Mutating a minibinder against a peptidoglycan-associated protein

The starting design was a helical minibinder of 77 residues, modelled against a loop and the neighbouring helices of a peptidoglycan-associated protein from candidate-phyla bacteria.

Target sequence: MSRSSCSQAVRPAPAPAPAPARPAPPKEYRADDALKPIYFAFDAAVVRPGDAKILDASAQWLNANPGFLLLVEGHCDERGTNDYNLALGDRRAKAAMNYLVAQGIKSDRITIVSYGEERPACTEHNEACWAKNRRSQFLIKER

Starting binder sequence: QSEKEEMREMLKRVVGSLSDEQKEYMRANGLTIDDLEEFKEAFKDPKFRKIFEMNLEASRDIPGGSFWLAIYEKLTQ

The two are predicted to dock like this:
Amino acid sequence: MSRSSCSQAVRPAPAPAPAPARPAPPKEYRADDALKPIYFAFDAAVVRPGDAKILDASAQWLNANPGFLLLVEGHCDERGTNDYNLALGDRRAKAAMNYLVAQGIKSDRITIVSYGEERPACTEHNEACWAKNRRSQFLIKER
Amino acid sequence: QSEKEEMREMLKRVVGSLSDEQKEYMRANGLTIDDLEEFKEAFKDPKFRKIFEMNLEASRDIPGGSFWLAIYEKLTQ
């Protein structure tokens, strides 16, 4: 299937599947308190200055721990279509990756994936909850 | 201290120059003058500016993109 082999966001990690582009998280990746999520305004994928400071600290950690690989998950709140939010999540994950690469992290250490609106951290229908869902989340594994 | 007050007055004028749609976007997202001050300070760093420009380009087709472009242009002179 040429579609799954053409995906940039998850190449070459997930096997080609008949389902739409919502790959399972790669095994062995886990959260770590050193790698805090960053958050986004509605309909945006720009990194805010406060989140840039978080990514600076993340880059320092990754430089001090060269044996680890990074998975960047892009997430959205529920508003909009699934396809729109898959694309927006991809942009959010890429925004975080591009920042880390600019800080010297080699791109071959980083895998990105978008879950769109499908993996909410919070399910209530209000801004406090939606703001928690608009994020890039970071997971690590040993090489 | 008076430099900070002058910057905040300039930032209020920047907000006043936004379209009604852009002002509503700012309000809906809880963005404040303090946030704009942080952006203006961050834009002094050329690396941050370059990354922000990359993010703007990647976000051209997102409805919020016009707000972020306007903020970038108004704060970077």

At the centre of the site lay the target loop from Ala41 to Arg48. Tyr25 and Asn29, on the binder's second helix, hydrogen-bonded to the backbone of target Phe42, while Glu38, Phe39 and Ala42 of its third helix gathered around target Pro49. The binder's fourth helix touched both the loop and the target helix bearing Arg91, Ala95, Asn98, Tyr99 and Ala102. Beyond it, binder Asp61 formed a salt bridge with target Arg91, and binder Trp68 covered target Ala44 and Val46.

All structures and binding outcomes here were computational estimates, and none was measured in an experiment. Every mutation was made in the binder, and each mutant was built on and compared with the best design so far.

1. Asn55→Asp increased predicted affinity and was carried forward. In the fourth helix, the asparagine had rested against target Ala95. The aspartate kept that contact, added packing against target Val46 and formed a hydrogen bond to the backbone of target Val47. The two side chains are nearly the same size, but a carboxylate is the stronger acceptor for a backbone NH, which probably explained the gain.

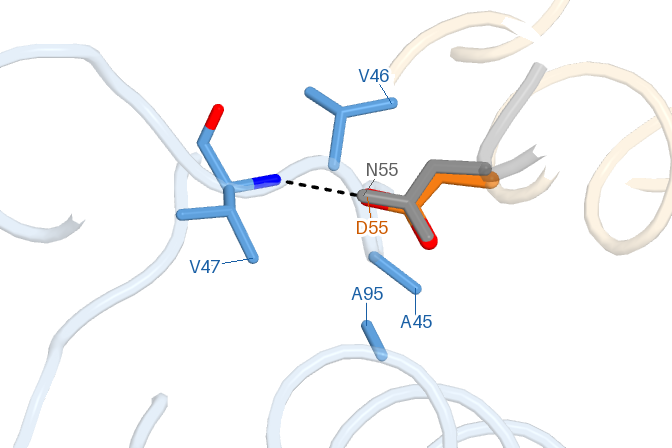
Asn55→Asp, with the old side chain in gray, the new one in orange, and target Ala45, Val46, Val47 and Ala95 in blue. Here and below, any dashes link polar atoms that lie close in one sampled model; only those that persist from model to model count as bonds in the text.

2. Tyr25→Phe ranked worse. Removing the hydroxyl abolished the hydrogen bond to the backbone of target Phe42, and the ring, which had also packed against that residue, now only grazed it. Binder Asp55 lost its contact with target Ala95 as well. The hydroxyl seemed to tether the ring to the loop, and the tyrosine stayed.

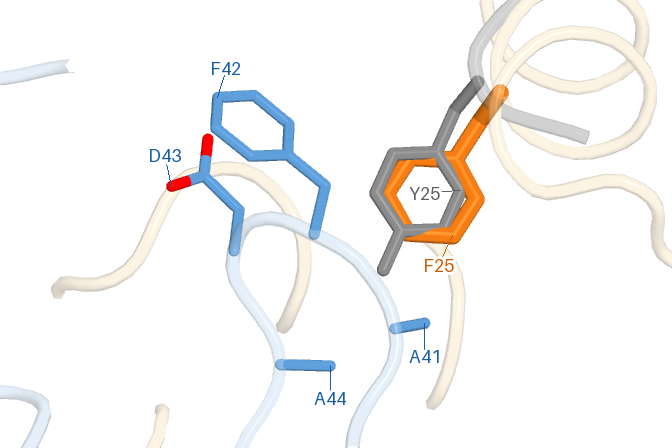
Tyr25→Phe beside target Ala41, Phe42, Asp43 and Ala44.

3. With Tyr25→Lys + Glu38→Leu, predicted affinity was far lower. Leu38 lay against target Pro49 as the glutamate had, but Lys25 found no lasting partner, giving up both the hydrogen bond and the packing at target Phe42. The bond from binder Asp55 to target Val47 also disappeared. Losing the tyrosine was the likelier cause, given the previous mutant, although the leucine may have contributed.

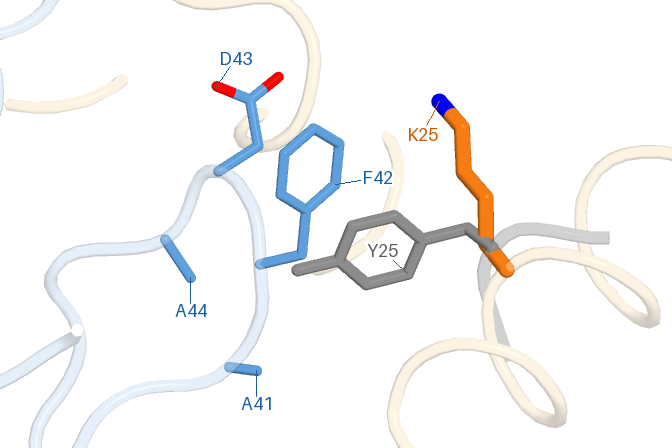
Tyr25→Lys with target residues Ala41 through Ala44.

4. Phe48→Tyr + Ile51→Thr ranked better, and both fourth-helix mutations were kept. Tyr48 preserved the ring's packing against target Arg48, Pro49 and Ala52 and added a hydrogen bond to the backbone of target Val47. The smaller Thr51 still met target Tyr99 but no longer reached target Ala102. The new bond to the loop was a plausible source of the gain, though neither mutation was tried alone.

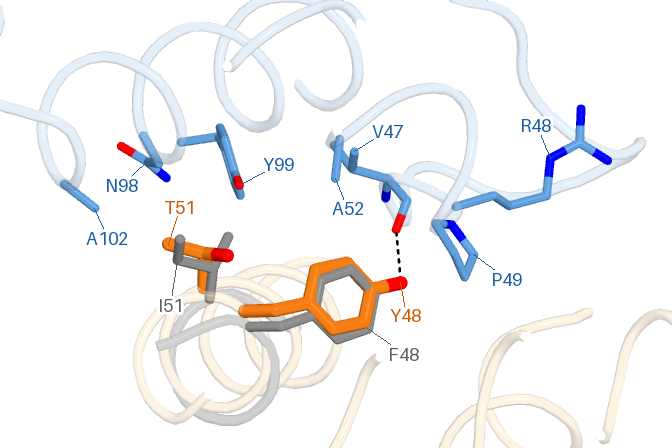
Phe48→Tyr + Ile51→Thr among target Val47, Arg48, Pro49, Ala52, Tyr99 and Ala102.

5. Asp55→Asn, a return to the original residue, decreased predicted affinity. The asparagine retained the contact with target Ala95 but lost the packing against target Val46 and the bond to the backbone of target Val47. The aspartate therefore still mattered in a design that had acquired Tyr48 as another partner for that stretch of backbone.

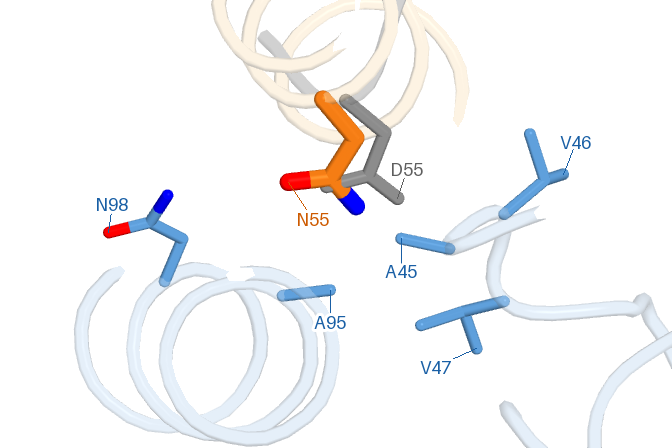
Asp55→Asn near target Ala45, Val46, Val47, Ala95 and Asn98.

6. Ile62→Leu left predicted affinity about the same and was not adopted. From the loop after the binder's fourth helix, the isoleucine had touched target Asp43 and Arg91. The leucine touched these along with target Ala44, Tyr84 and Leu88. Either aliphatic shape apparently fitted, and the contacts did not explain why the wider footprint brought no benefit.

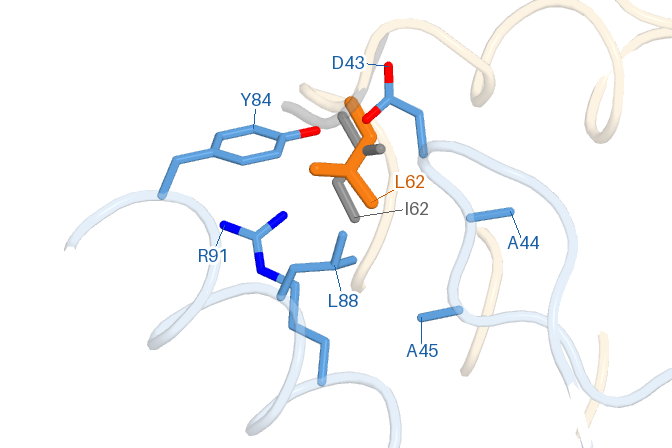
Ile62→Leu among target Asp43, Ala44, Tyr84, Leu88 and Arg91.

7. Asp45→Ser + Ala58→Asn + Gly64→Ala gave higher predicted affinity and became the best design so far. Position 45, in a binder loop, had no stable contact before or after, and position 58 kept the hydrogen bond from its own backbone to target Arg91. The visible gain was in the fifth helix, where Gly64 had only brushed target Asp43 and Ala64 packed against it and bonded to it through the binder backbone. Alanine may have steadied that helix, but the credit could not be assigned to one mutation. The improvement came despite the loss of the salt bridge between binder Asp61 and target Arg91.

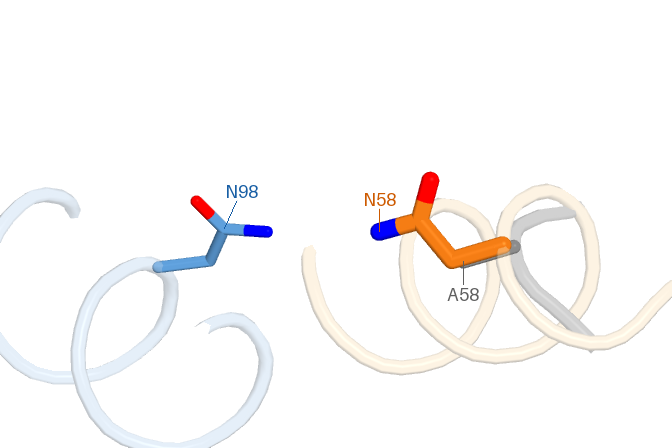
Ala58→Asn shown with target Asn98.

8. Phe52→Asn + Met54→Thr ranked far worse, and the binder could no longer be placed reliably on the target. Phe52 had covered target Val46, and Met54 had leaned on target Asn98. Shorter, more polar side chains presumably stripped the fourth helix of useful packing surface, but there were no trustworthy new contacts to show which loss mattered more.

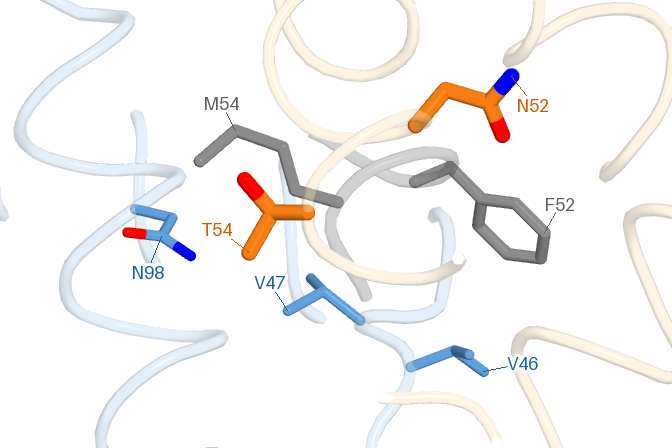
Phe52→Asn + Met54→Thr, overlaid on the earlier design's pose, with target Val46, Val47 and Asn98.

9. For Phe39→Tyr + Thr51→Leu + Asp55→Leu, predicted affinity decreased sharply. Leu55 touched target Val47 and Ala95 but could not make the aspartate's hydrogen bond. Tyr39 held target Pro49 and let go of target Arg48, while binder Met54 and Trp68 lost target Asn98 and Ala44, respectively. Leu51 added target Ala102 and the binder's Asp61 salt bridge returned, without making up the difference. The missing carboxylate at position 55 was probably part of the cost.

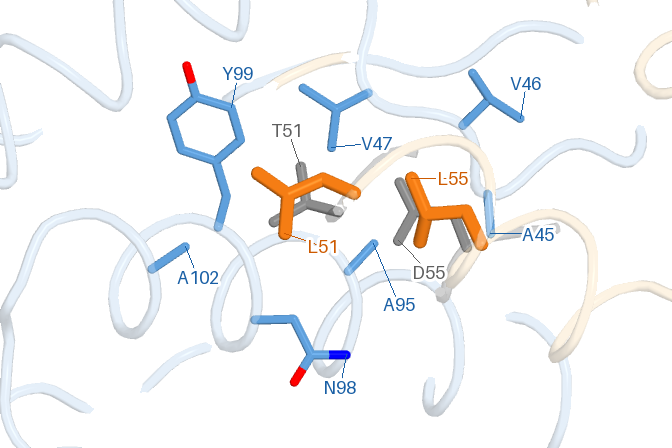
Asp55→Leu + Thr51→Leu facing target Val46, Val47, Ala95, Tyr99 and Ala102.

10. Asn29→Gln + Asp55→Lys had much lower predicted affinity and yielded no dependable model of the complex. Both original residues had bonded to the target loop's backbone, Asn29 at target Phe42 and Asp55 at target Val47. Lengthening one and replacing the other with a long, positively charged donor may have disturbed both anchors at once.

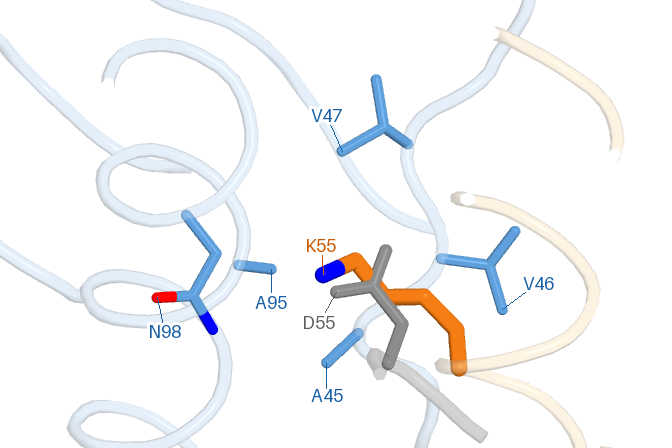
Asp55→Lys alongside target Ala45, Val46, Val47, Ala95 and Asn98.

11. Leu31→Met + Asp55→Glu + Asn58→Met ranked worse. Glu55 kept the negative charge but settled against target Ala45 and Val46 with no bond to target Val47, suggesting that the aspartate's length mattered too. Met31 lost the leucine's faint contact with target Arg48. Met58 kept its backbone bond to target Arg91 and also packed against that residue, which binder Ile62 ceased to do. New contacts from binder Trp68 to target Ala41 and Arg48 did not rescue the combination.

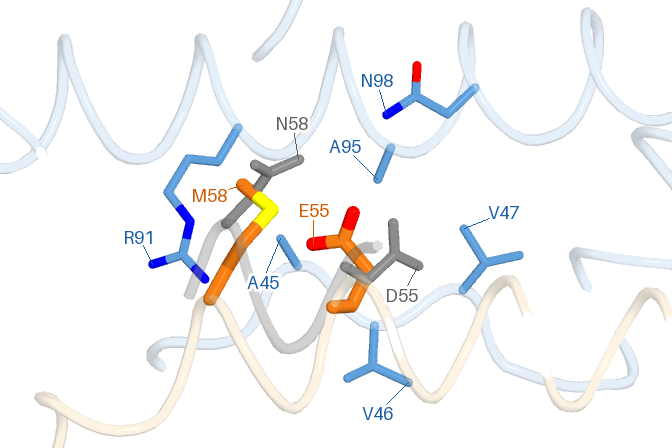
Asp55→Glu + Asn58→Met with target Ala45, Val46, Val47, Arg91 and Ala95.

12. Ile62→Arg lowered predicted affinity. The arginine lay against target Tyr84, abandoning the isoleucine's contacts with target Asp43 and Arg91, and the backbone bond from binder Ala64 to target Asp43 was lost. No salt bridge formed with that nearby aspartate. Since leucine had been tolerated, the spot seemed to suit a medium aliphatic group better than a long cation close to target Arg91.

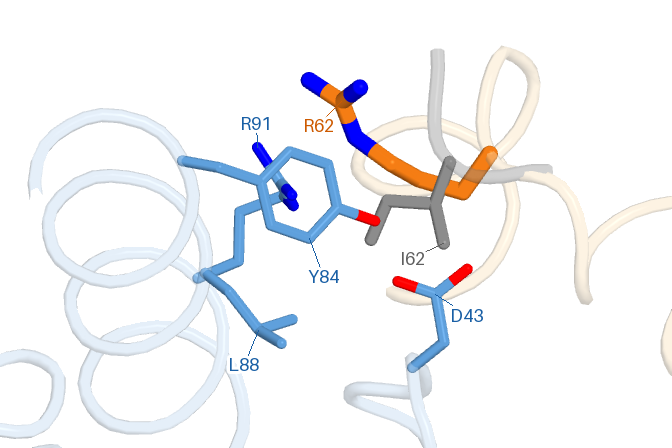
Ile62→Arg amid target Asp43, Tyr84, Leu88 and Arg91.

13. Thr51→Leu + Ala58's successor mutation Asn58→Gln ranked far worse, leaving the binder's placement uncertain. Thr51 had packed against target Tyr99, and Asn58 had bonded to target Arg91 through its backbone, which glutamine could in principle also do. Those contacts did not account for so large a drop, particularly as earlier mutants with leucine at 51 or methionine at 58 had still docked.

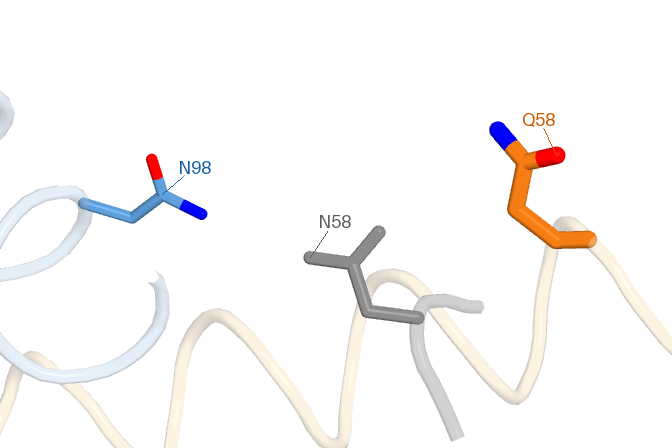
Asn58→Gln, superimposed on the earlier design's pose, with target Asn98.

14. Glu38→Val + Thr51→Tyr + Pro63→Tyr brought a large decrease in predicted affinity, and no convincing bound arrangement emerged. Previously Glu38 had met target Pro49, Thr51 had met target Tyr99, and Pro63 had skimmed target Asp43 and Tyr84. The bulky rings may have crowded the interface, or losing the proline may have reshaped the start of the fifth helix, but these effects could not be separated.

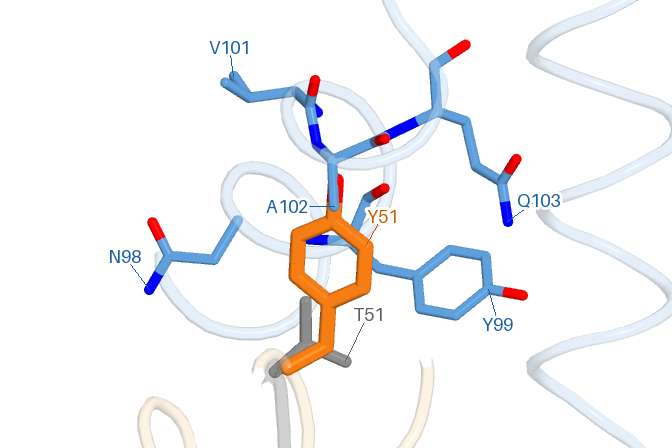
Thr51→Tyr next to target Asn98, Tyr99, Val101, Ala102 and Gln103.

15. With Phe39→Tyr + Tyr48→Arg + Phe52→Gln, predicted affinity was far lower and the modelled complex was unreliable. The original aromatic residues had together covered target Val46, Arg48, Pro49 and Ala52, with Tyr48 also bonding to target Val47. Two rings gave way to flexible polar chains, one bringing positive charge near target Arg48, which probably undid the packing. Like the earlier mutant lacking Phe52, this one did not isolate that residue's role.

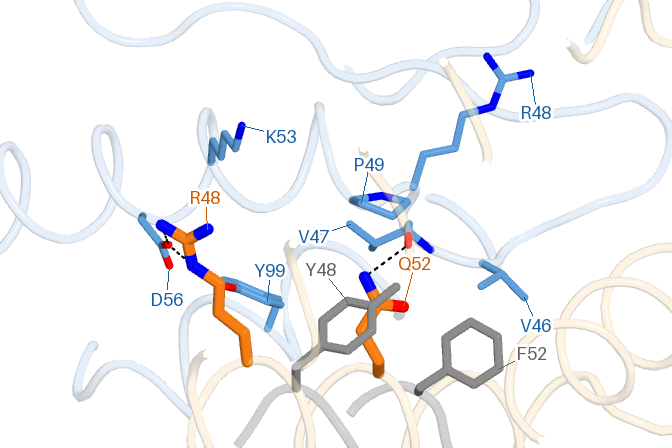
Tyr48→Arg + Phe52→Gln with target Val46, Val47, Arg48, Pro49, Lys53, Asp56 and Tyr99.

16. Met54→Ser + Asp61→Gln ranked worse. The short serine scarcely reached target Asn98, against which the methionine had packed. Position 61 made only glancing contact with target Arg91 as either residue. Lost methionine packing was the more visible explanation, although removing a negative charge near the arginine could also have counted.

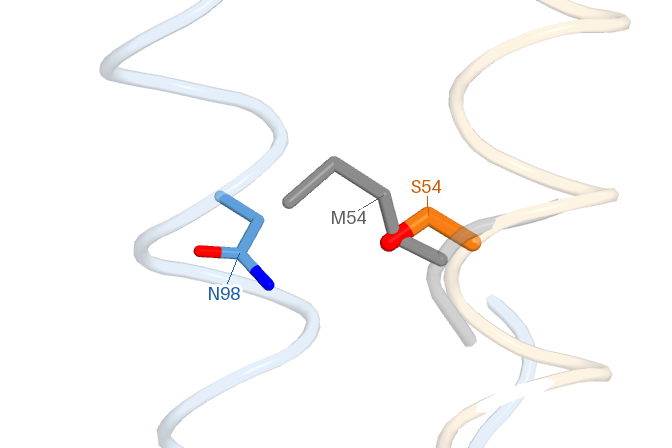
Met54→Ser beside target Asn98.

17. Leu31→Phe + Glu38→Ser + Lys47→Leu ranked about the same, so the best design so far was retained. Phe31 traded a marginal contact with target Arg48 for packing against target Ala41, and Ser38 still met target Pro49. Leu47 rested against target Tyr99, Ala102 and Gln103, where the lysine had only grazed the last two. Extra hydrophobic contact around the rim gave no net advantage in this combination.

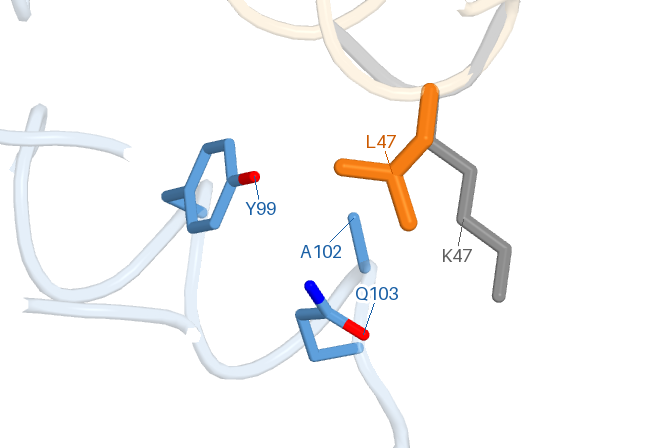
Lys47→Leu near target Tyr99, Ala102 and Gln103.

18. Asp55→Tyr decreased predicted affinity greatly. The ring spread over target Ala44, Ala45 and Val46, losing the contact with target Ala95 and the hydrogen bond to target Val47. Binder Phe39 gained target Val46, and binder Asp61 regained its salt bridge with target Arg91. As a single mutation, this was good evidence that added contacts could not replace a small, well-placed acceptor here.

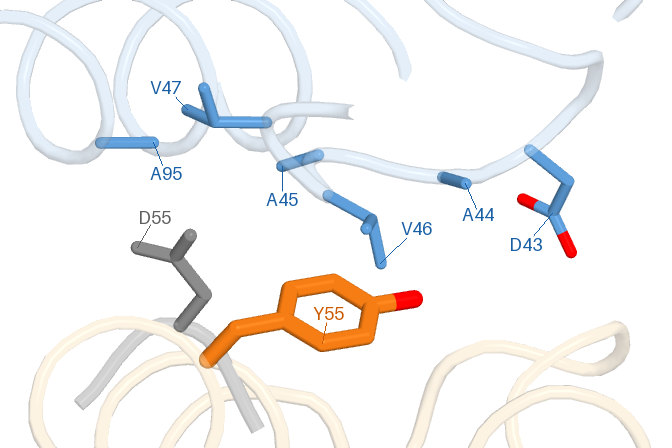
Asp55→Tyr with target Asp43 through Val47 and target Ala95.

The best design overall was mutant 7, which carried Asp45→Ser + Phe48→Tyr + Ile51→Thr + Asn55→Asp + Ala58→Asn + Gly64→Ala relative to the start. It ranked far better than the starting design, and its interface was predicted with confidence.

Final binder sequence: QSEKEEMREMLKRVVGSLSDEQKEYMRANGLTIDDLEEFKEAFKSPKYRKTFEMDLENSRDIPAGSFWLAIYEKLTQ

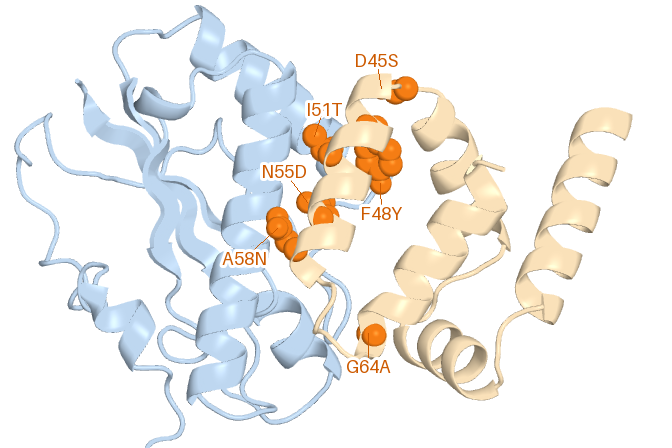
The whole final complex, with the target in pale blue, the binder in pale orange and the side chains that differ from the start as orange spheres.

Above all, the predictions favored a binder that hydrogen-bonded to the backbone of the target loop, with Tyr25 and Asn29 engaging target Phe42, and Tyr48 and Asp55 engaging target Val47. Single mutations supported the hydroxyl at binder position 25 and the short carboxylate at 55, and every mutant that replaced Asp55 ranked worse. Around these anchors, the favored design placed aromatic rings at 39, 48, 52 and 68 over target Ala44, Val46, Arg48 and Pro49. It also had Thr51 and Met54 against the target helix and Ala64 at target Asp43, although the evidence for these came from combined mutations, and Trp68 was never varied. Position 62 accepted either isoleucine or leucine.

The changes to avoid, on these predictions, were removing the backbone anchors, putting arginine at 62 and, less certainly, enlarging 51 or exchanging the hydrophobic residues at 52 and 54 for polar ones. Neither a salt bridge to target Arg91 nor broader packing at the rim was a dependable sign of higher predicted affinity.